User: Here is the target, a BTB domain-containing protein from the coral Pocillopora: MMLSPRKTEEEEGKEDLTNNQLDFSQPWHFSDVVLKVEEERFHVHRSILSMWSPTFSKMFTSGFREKTAEEVPLPGKIASQIREMLLAIYPTSAKEIDDENYSFLLDLAREYMIEKLTEKCEDFLIHKLRWPRQQHSSQCLDLLVTAQSYNLERLQEECIKNAGNLSRQELNSHSKRHEILLPNYRKLVDGIMERMENKLMELQRHSSGFGLY

And here is the starting nanobody: QVQLVESGGGLVQAGGSLRLSCAASRRISDLETMAWFRQAPGKEREFVAKISDYRGRKTYGDSVKGRFTISRDNAEYLVYLQMDSLKPEDTAVYYCAASERFFTSTSEEKFDYWGQGTQVTVSS

Here is the predicted structure of the unmutated complex.
Amino acid sequence: MMLSPRKTEEEEGKEDLTNNQLDFSQPWHFSDVVLKVEEERFHVHRSILSMWSPTFSKMFTSGFREKTAEEVPLPGKIASQIREMLLAIYPTSAKEIDDENYSFLLDLAREYMIEKLTEKCEDFLIHKLRWPRQQHSSQCLDLLVTAQSYNLERLQEECIKNAGNLSRQELNSHSKRHEILLPNYRKLVDGIMERMENKLMELQRHSSGFGLY
Amino acid sequence: QVQLVESGGGLVQAGGSLRLSCAASRRISDLETMAWFRQAPGKEREFVAKISDYRGRKTYGDSVKGRFTISRDNAEYLVYLQMDSLKPEDTAVYYCAASERFFTSTSEEKFDYWGQGTQVTVSS
Repeated sequence: MMLSPRKTEEEEGKEDLTNNQLDFSQPWHFSDVVLKVEEERFHVHRSILSMWSPTFSKMFTSGFREKTAEEVPLPGKIASQIREMLLAIYPTSAKEIDDENYSFLLDLAREYMIEKLTEKCEDFLIHKLRWPRQQHSSQCLDLLVTAQSYNLERLQEECIKNAGNLSRQELNSHSKRHEILLPNYRKLVDGIMERMENKLMELQRHSSGFGLY
Repeated sequence: QVQLVESGGGLVQAGGSLRLSCAASRRISDLETMAWFRQAPGKEREFVAKISDYRGRKTYGDSVKGRFTISRDNAEYLVYLQMDSLKPEDTAVYYCAASERFFTSTSEEKFDYWGQGTQVTVSS
């Protein structure tokens, strides 16, 4: 642990401090492979990448060339995005998931099977869903569809939970309604019906002359 | 449609303290990140501090670290900048800024909403 100031509680005097970014451009402690992406070179560690990623683990252990090569190209990747991925998974980095990097980090995490990175992105999206507290139902349904496509189970549950003002009309008119998987659709409808039942109970108490409403 | 209004600026002697406040309009409910920037005469606008709701993150510019403290009241959509140990080089117009997104960058382009600024003058 070490690096992560995001867990220290304390008053927040905890800030994202000075050492903002690892600079992978030069060899450093025990680095043993270079990822080449576009024209950039990232000096990294086979062990760290393998621990986080079964895909990198397989790359470093099954291919004769990649097993012994000093340099491993990642064709088709964007250097700035790979840099963000490395900063997010290295234990000494303070790089957090944010609105600018989460989308491509989800794609990279899926491609390289980096489950812990997927979890970090999911945690961020759960926060984003809860803030502001007046969640718009359409955005919540859009995020549900995204959560389904990346198999983000916790985010799916939170999207359904936070669709608290969703009406039947909003659900039926949503442009991605047909992309919502049946189990999640059922939960959304159950929530709508529960809210309608609670409102009906309130009206019955009010109309019965109970008076304290 | 967000309106940000700064207050609390004024004249203060070196070594003194001042507290700036920024109020957001009641039509804003989505302010994830709020910040202060400043612009001294003849200079470019400089990042001072930001605070995000996500994980309670605070970031300070190097020239104010240890002397300034940013805080926020989410229920009232207020952000404060407590400025202690003020120096003449802190003289500037201070601007409140806000964004609906969380980001680690301190670039002013990331902020969508800006106040009109309040003057802080530190005399020697």

Where does it sit?

Expert: Mainly against the target's Phe124 and His127 in a helix, Trp131 just beyond, and an acidic loop from Glu96 to Glu100. Every structure and effect described here is computed, not measured. Numbering is sequential along each chain, without an antibody scheme, and mutations always refer to the binder.

User: In CDR3, Phe102 lies against target Phe124 and residues 96 to 98, its backbone hydrogen-bonded to Asp99. How does p.Phe102Asn affect the bound state?

Expert: It is predicted to destabilise it, and no reliable pose emerges. A small polar amide probably cannot replace the greasy contact with Phe124.

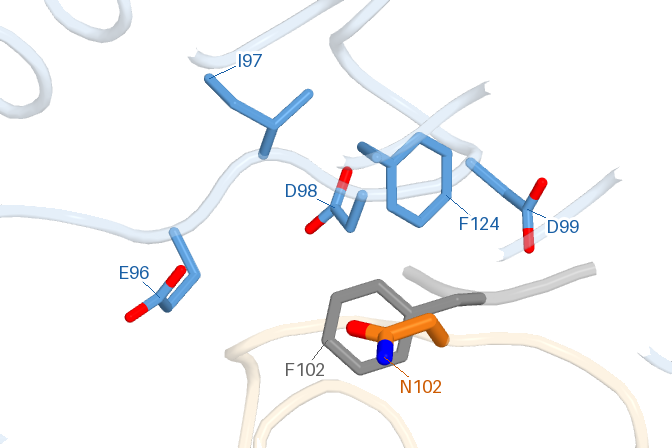
The site of p.Phe102Asn by target Asp98 and Phe124, with the old side chain gray, the new one orange and target residues blue. Each close-up shows one of several predicted models, with close polar atoms joined by dashes; the text follows the consensus of the predictions, so the two can differ.

User: In CDR1, Asp30 grazes target Trp131, and Glu32 hydrogen-bonds to His127 and Trp131; Phe103 brushes the acidic loop. Would p.Asp30His+p.Glu32Phe+p.Phe103Arg be a step backward?

Expert: Yes, predicted binding worsens sharply, with no dependable pose. Losing Glu32's hydrogen bonds may matter, but the mutations cannot be separated.

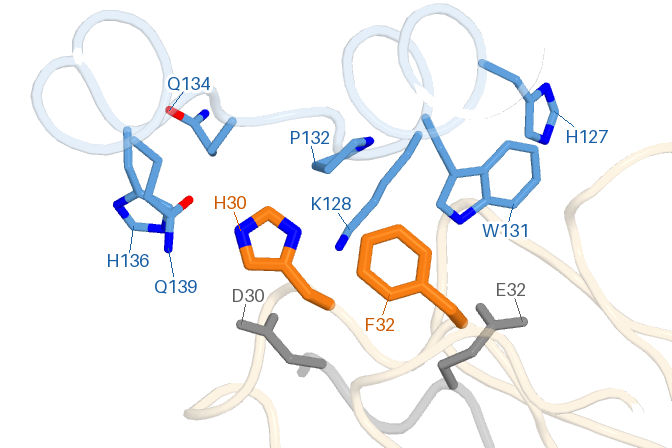
The sites of p.Asp30His and p.Glu32Phe near target His127 and Trp131.

User: Ser29 skims target Pro132 and Gln134. Where does p.Ser29Asp land relative to the parent sequence, our best so far?

Expert: On par in the prediction, so Ser29 stays. The pose shifts and the aspartate only grazes Trp131.

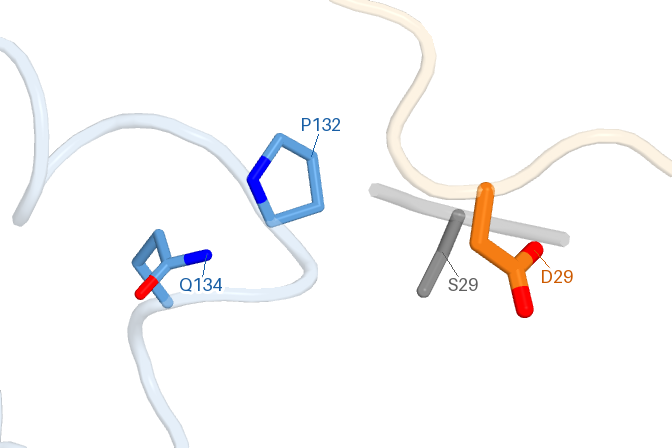
The site of p.Ser29Asp beside target Pro132 and Gln134.

User: Glu32 still holds target His127 and Trp131, while Arg55 and Thr104 lightly touch the acidic loop. What does p.Glu32Ile+p.Arg55Asn+p.Thr104Lys do to the bound state?

Expert: It is computed to be strongly destabilised, leaving no trustworthy pose. Position 32 again loses its hydrogen-bonding group, which is suggestive but not isolated.

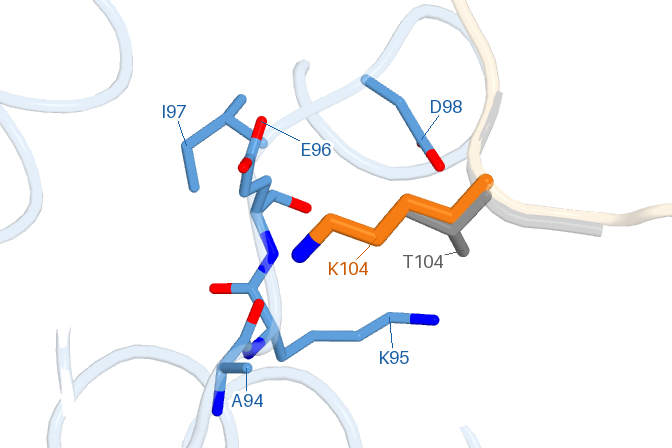
The site of p.Thr104Lys near target Lys95 and Asp98, with the variant laid onto the earlier pose.

User: Back to Phe102, against target Phe124 and the acidic loop. Would p.Phe102Leu set us back?

Expert: No, it is a predicted advance and becomes the parent sequence. Leucine keeps target Asp98, Phe124 and the bonds to Asp99. The pose shifts, and binder Tyr54 gains a hydrogen bond to Phe124's backbone. A trimmer hydrophobe may seat better.

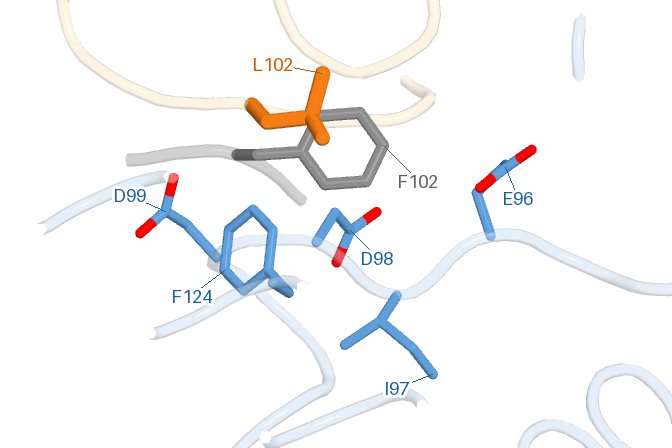
The site of p.Phe102Leu by target Asp98, Asp99 and Phe124.

User: Ser29 now makes a backbone hydrogen bond with target Trp131. Where does p.Ser29Asp land this time?

Expert: Level again in the prediction, and it is not kept. The bond moves to target Arg130 as the pose shifts, apparently an even trade.

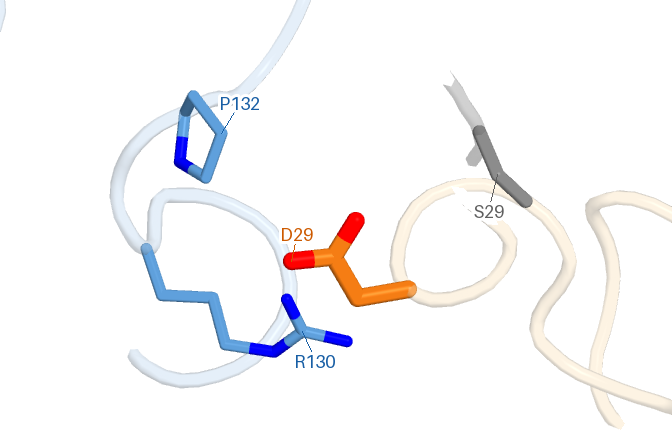
The site of p.Ser29Asp near target Arg130 and Pro132, with the old binder laid onto the new pose.

User: Asp30 hydrogen-bonds to target Trp131 and forms a salt bridge with Arg133. What is the impact of p.Asp30Ile?

Expert: The modelled bound state is about as stable, so Asp30 stays. Isoleucine rests on Trp131 in a shifted pose, suggesting the salt bridge is replaceable.

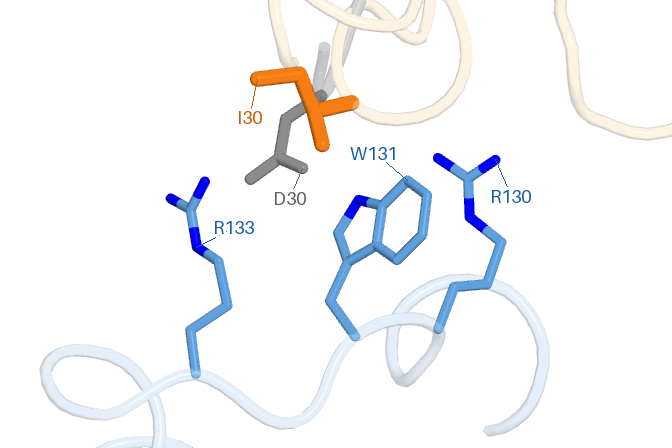
The site of p.Asp30Ile near target Trp131 and Arg133, with the old binder laid onto the new pose.

User: In CDR2, Asp53 sits against target His127 and Trp131. Would p.Asp53Gly be a step backward?

Expert: Yes, a large predicted one, with no reliable pose. Glycine probably leaves a gap beside those rings and loosens the loop.

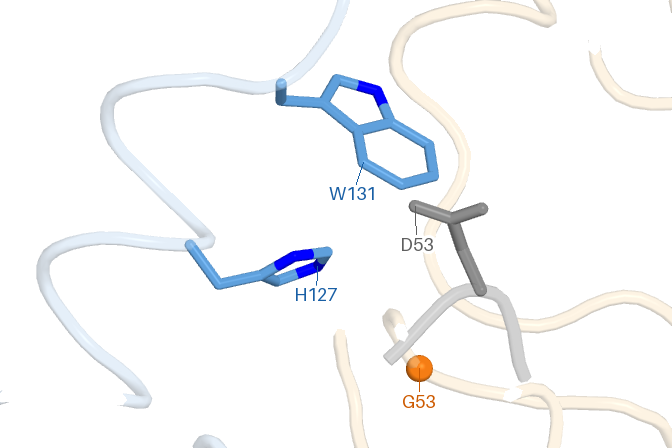
The site of p.Asp53Gly by target His127 and Trp131, with the variant laid onto the earlier pose.

User: Tyr54 contacts target His127 and bonds to Phe124's backbone; Leu102 also touches Phe124. Where does p.Tyr54Phe+p.Leu102Met land?

Expert: Far below the parent sequence in the prediction, without a convincing pose. Either the missing hydroxyl or the more flexible methionine could be responsible.

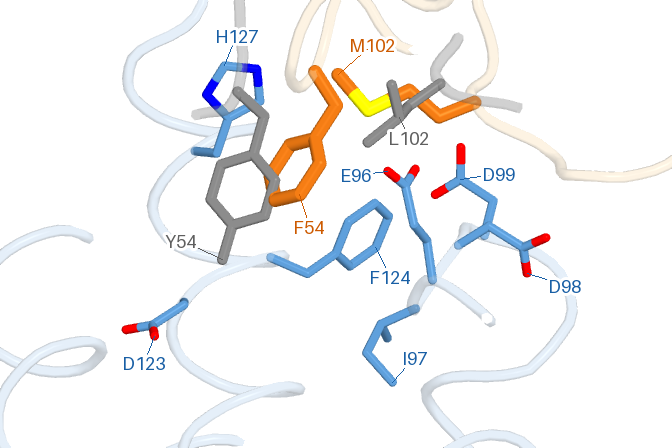
The sites of p.Tyr54Phe and p.Leu102Met around target Phe124 and His127.

User: Thr104 leans on target Glu15. How does p.Thr104Ala affect the bound state?

Expert: It is predicted to stabilise it and is carried forward. Alanine only brushes target Leu17, Lys95 and Asp98, while binder Ser29 settles against Trp131. These contacts do not clearly explain the gain.

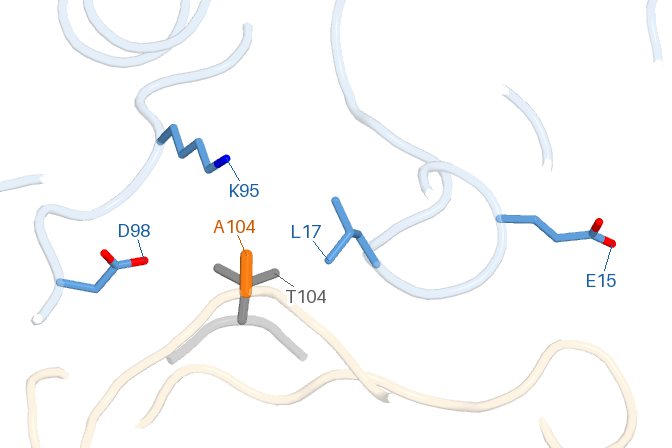
The site of p.Thr104Ala among target Glu15, Leu17, Lys95 and Asp98.

User: Neither Ile28 nor Lys58 has a steady contact now. Would p.Ile28Glu+p.Lys58Ala cost us ground?

Expert: No, predicted binding improves, and both are kept. In a shifted pose, Ala58 meets target Gly13 and pairs backbones with Lys14 and Asp16. Binder Gly56 also bonds to Lys14, and framework Arg19 forms a salt bridge with Glu10. Glu28 makes no steady contact. The smaller residue at 58 may let the target's N-terminal loop approach, though neither mutation is tested alone.

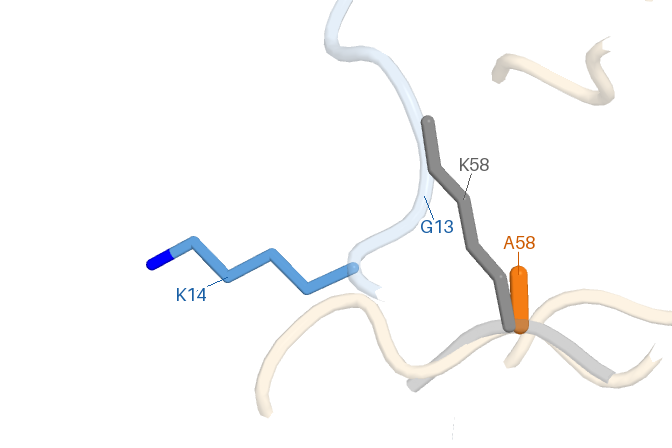
The site of p.Lys58Ala by target Gly13 and Lys14, with the old binder laid onto the new pose.

User: Ser29 grazes target Arg133, and Thr59 grazes Asp16. Where does p.Ser29Asp+p.Thr59Pro land?

Expert: Below the parent sequence, as modelled. Neither new residue holds a contact, and CDR2 loses two backbone bonds to the N-terminal loop and its salt bridge to target Glu96. Proline distorting the strand is plausible, since Asp29 is neutral in earlier backgrounds.

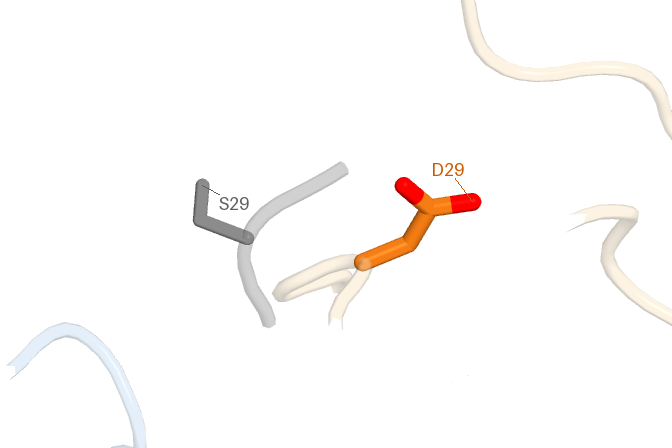
The site of p.Ser29Asp, with the old binder laid onto the new pose and no target residue close enough to draw.

User: Asp30 now skims target Trp131 and Arg133, Glu32 hydrogen-bonds to His127, and Asp53 rests on His127. What is the impact of p.Asp30Gly+p.Glu32Tyr+p.Asp53Phe?

Expert: The bound state is predicted to be stabilised, giving a new parent sequence. Tyr32 keeps the bond to target His127 and lies against Lys128 and Trp131. Phe53 meets Trp131, Gly30 pairs backbones with Pro132, and binder Leu31 and Tyr54 gain backbone bonds. Aromatics likely cover this ring-rich patch better than carboxylates, but the credit is shared.

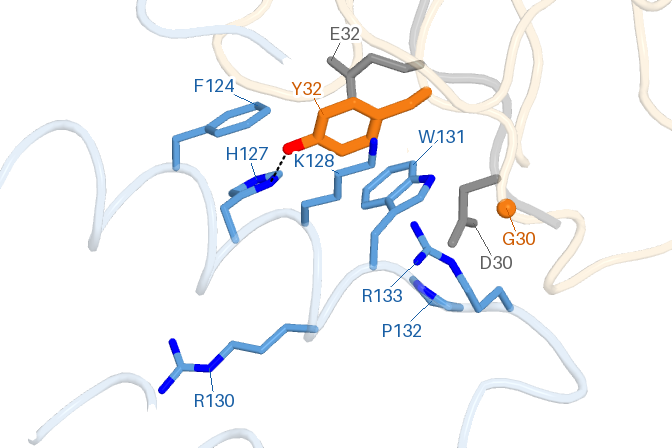
The sites of p.Glu32Tyr and p.Asp30Gly along target His127, Lys128, Trp131 and Pro132.

User: Glu28 now contacts target Pro132 and Arg133 and pairs backbones with Gln134. Would p.Glu28Gln be a step backward?

Expert: No, the prediction is more like standing still, and Glu28 stays. Glutamine keeps the packing without the backbone bond, so the charge seems inessential.

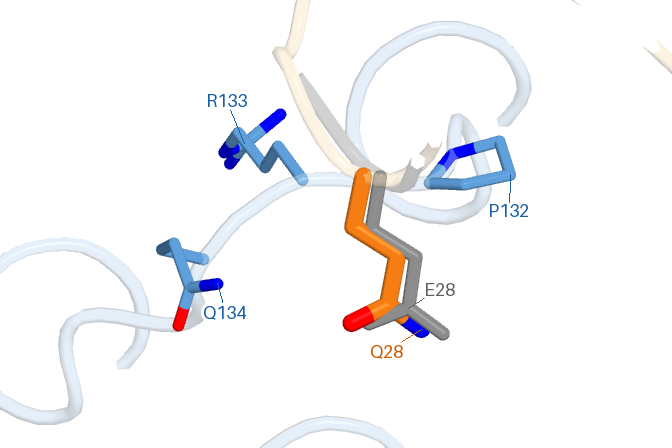
The site of p.Glu28Gln by target Pro132, Arg133 and Gln134.

User: Ser29 only brushes target Pro132. Where does p.Ser29Trp land?

Expert: Far below, by the prediction. Tryptophan reaches target Trp131 and Arg133, but Glu28 loses Pro132, and Leu31 and Tyr54 lose backbone bonds. Its bulk probably pries the neighbours away.

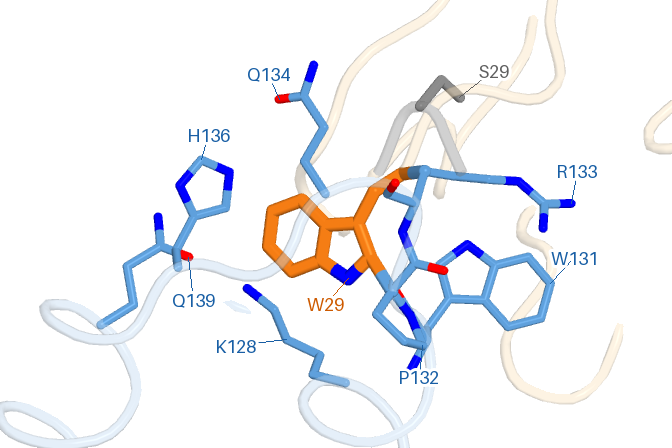
The site of p.Ser29Trp near target Trp131, Pro132 and Arg133.

User: Tyr54 lies on target Phe124 and His127, hydrogen-bonding to both. What does p.Tyr54Phe do alone?

Expert: The modelled bound state is essentially unaltered, and Tyr54 stays. The ring loses the bond to target Phe124 but adds contacts with Glu96 and Asp123. The hydroxyl looks dispensable, casting suspicion on Met102 in the earlier pair, although the background differs.

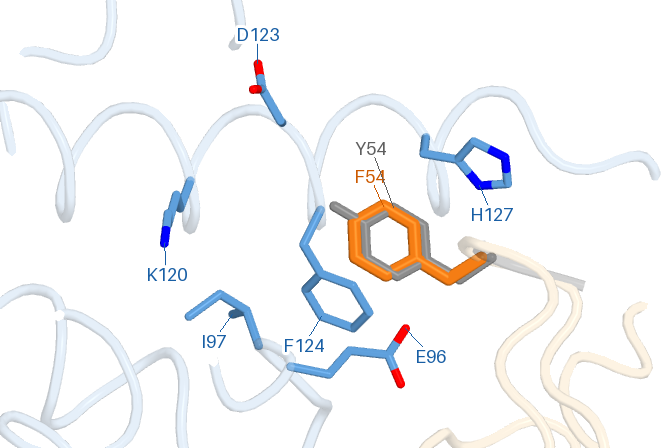
The site of p.Tyr54Phe among target Glu96, Asp123, Phe124 and His127.

User: Gly30 pairs backbones with target Pro132. Would p.Gly30Trp set us back?

Expert: Yes, predicted binding worsens. Tryptophan touches target His136, but the Pro132 bond and Tyr54's bond to His127 disappear. So large a ring probably prevents close backbone approach.

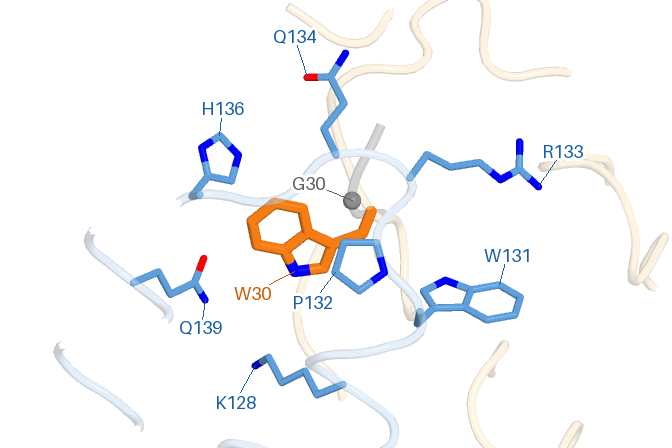
The site of p.Gly30Trp near target Pro132 and His136.

User: Leu102 contacts target Asp98 and Phe124 and bonds to Asp99. Where does p.Leu102Val land?

Expert: Below the parent sequence in the prediction. Valine keeps the same partners, so the contacts offer no clear reason; its shorter side chain may fill the space less well.

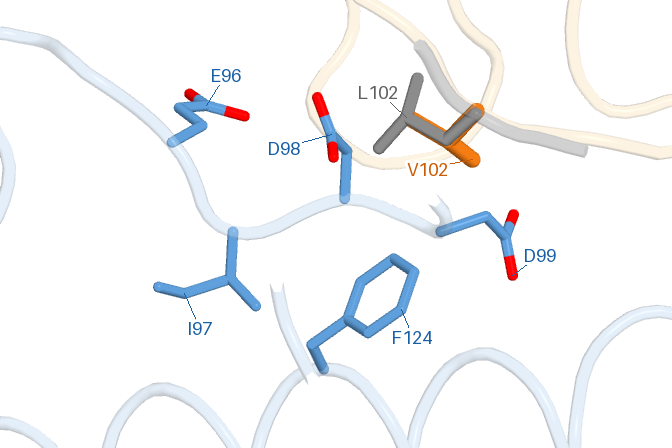
The site of p.Leu102Val by target Asp98, Asp99 and Phe124.

User: Which design is best overall, and what does this target want?

Expert: The best carries p.Ile28Glu+p.Asp30Gly+p.Glu32Tyr+p.Asp53Phe+p.Lys58Ala+p.Phe102Leu+p.Thr104Ala. It is predicted to bind far better than the start, with a confidently modelled interface: QVQLVESGGGLVQAGGSLRLSCAASRRESGLYTMAWFRQAPGKEREFVAKISFYRGRATYGDSVKGRFTISRDNAEYLVYLQMDSLKPEDTAVYYCAASERLFASTSEEKFDYWGQGTQVTVSS

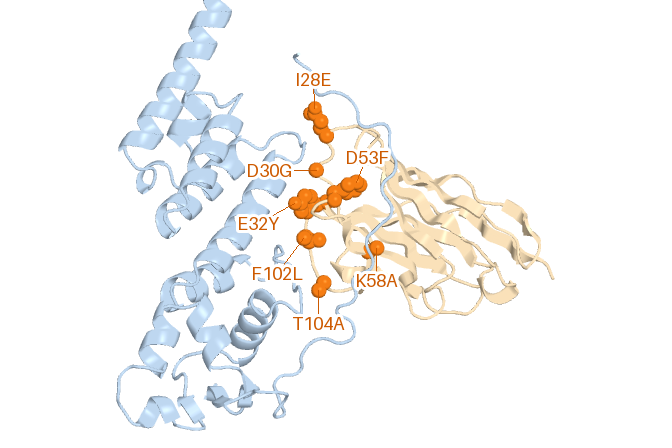
The final complex, with the target pale blue, the binder pale orange and side chains that differ from the start as orange spheres.

The predictions favor aromatics at binder positions 32, 53 and 54 over target Phe124, His127 and Trp131, with a hydrogen-bonding group at 32. They favor leucine at 102, touching target Phe124 while its backbone holds Asp99. Small residues appear in the best design at 30, 58 and 104, and the first two pair backbones with target loops. Charge complements the acidic stretches: binder Arg19, Arg57, Arg72 and Lys110 form salt bridges with target Glu10, Glu96, Glu11 and Glu100, respectively, though none is mutated here.

The predictions disfavor tryptophan at 29 or 30, glycine at 53, asparagine or valine at 102 and, less certainly, methionine at 102 or proline at 59.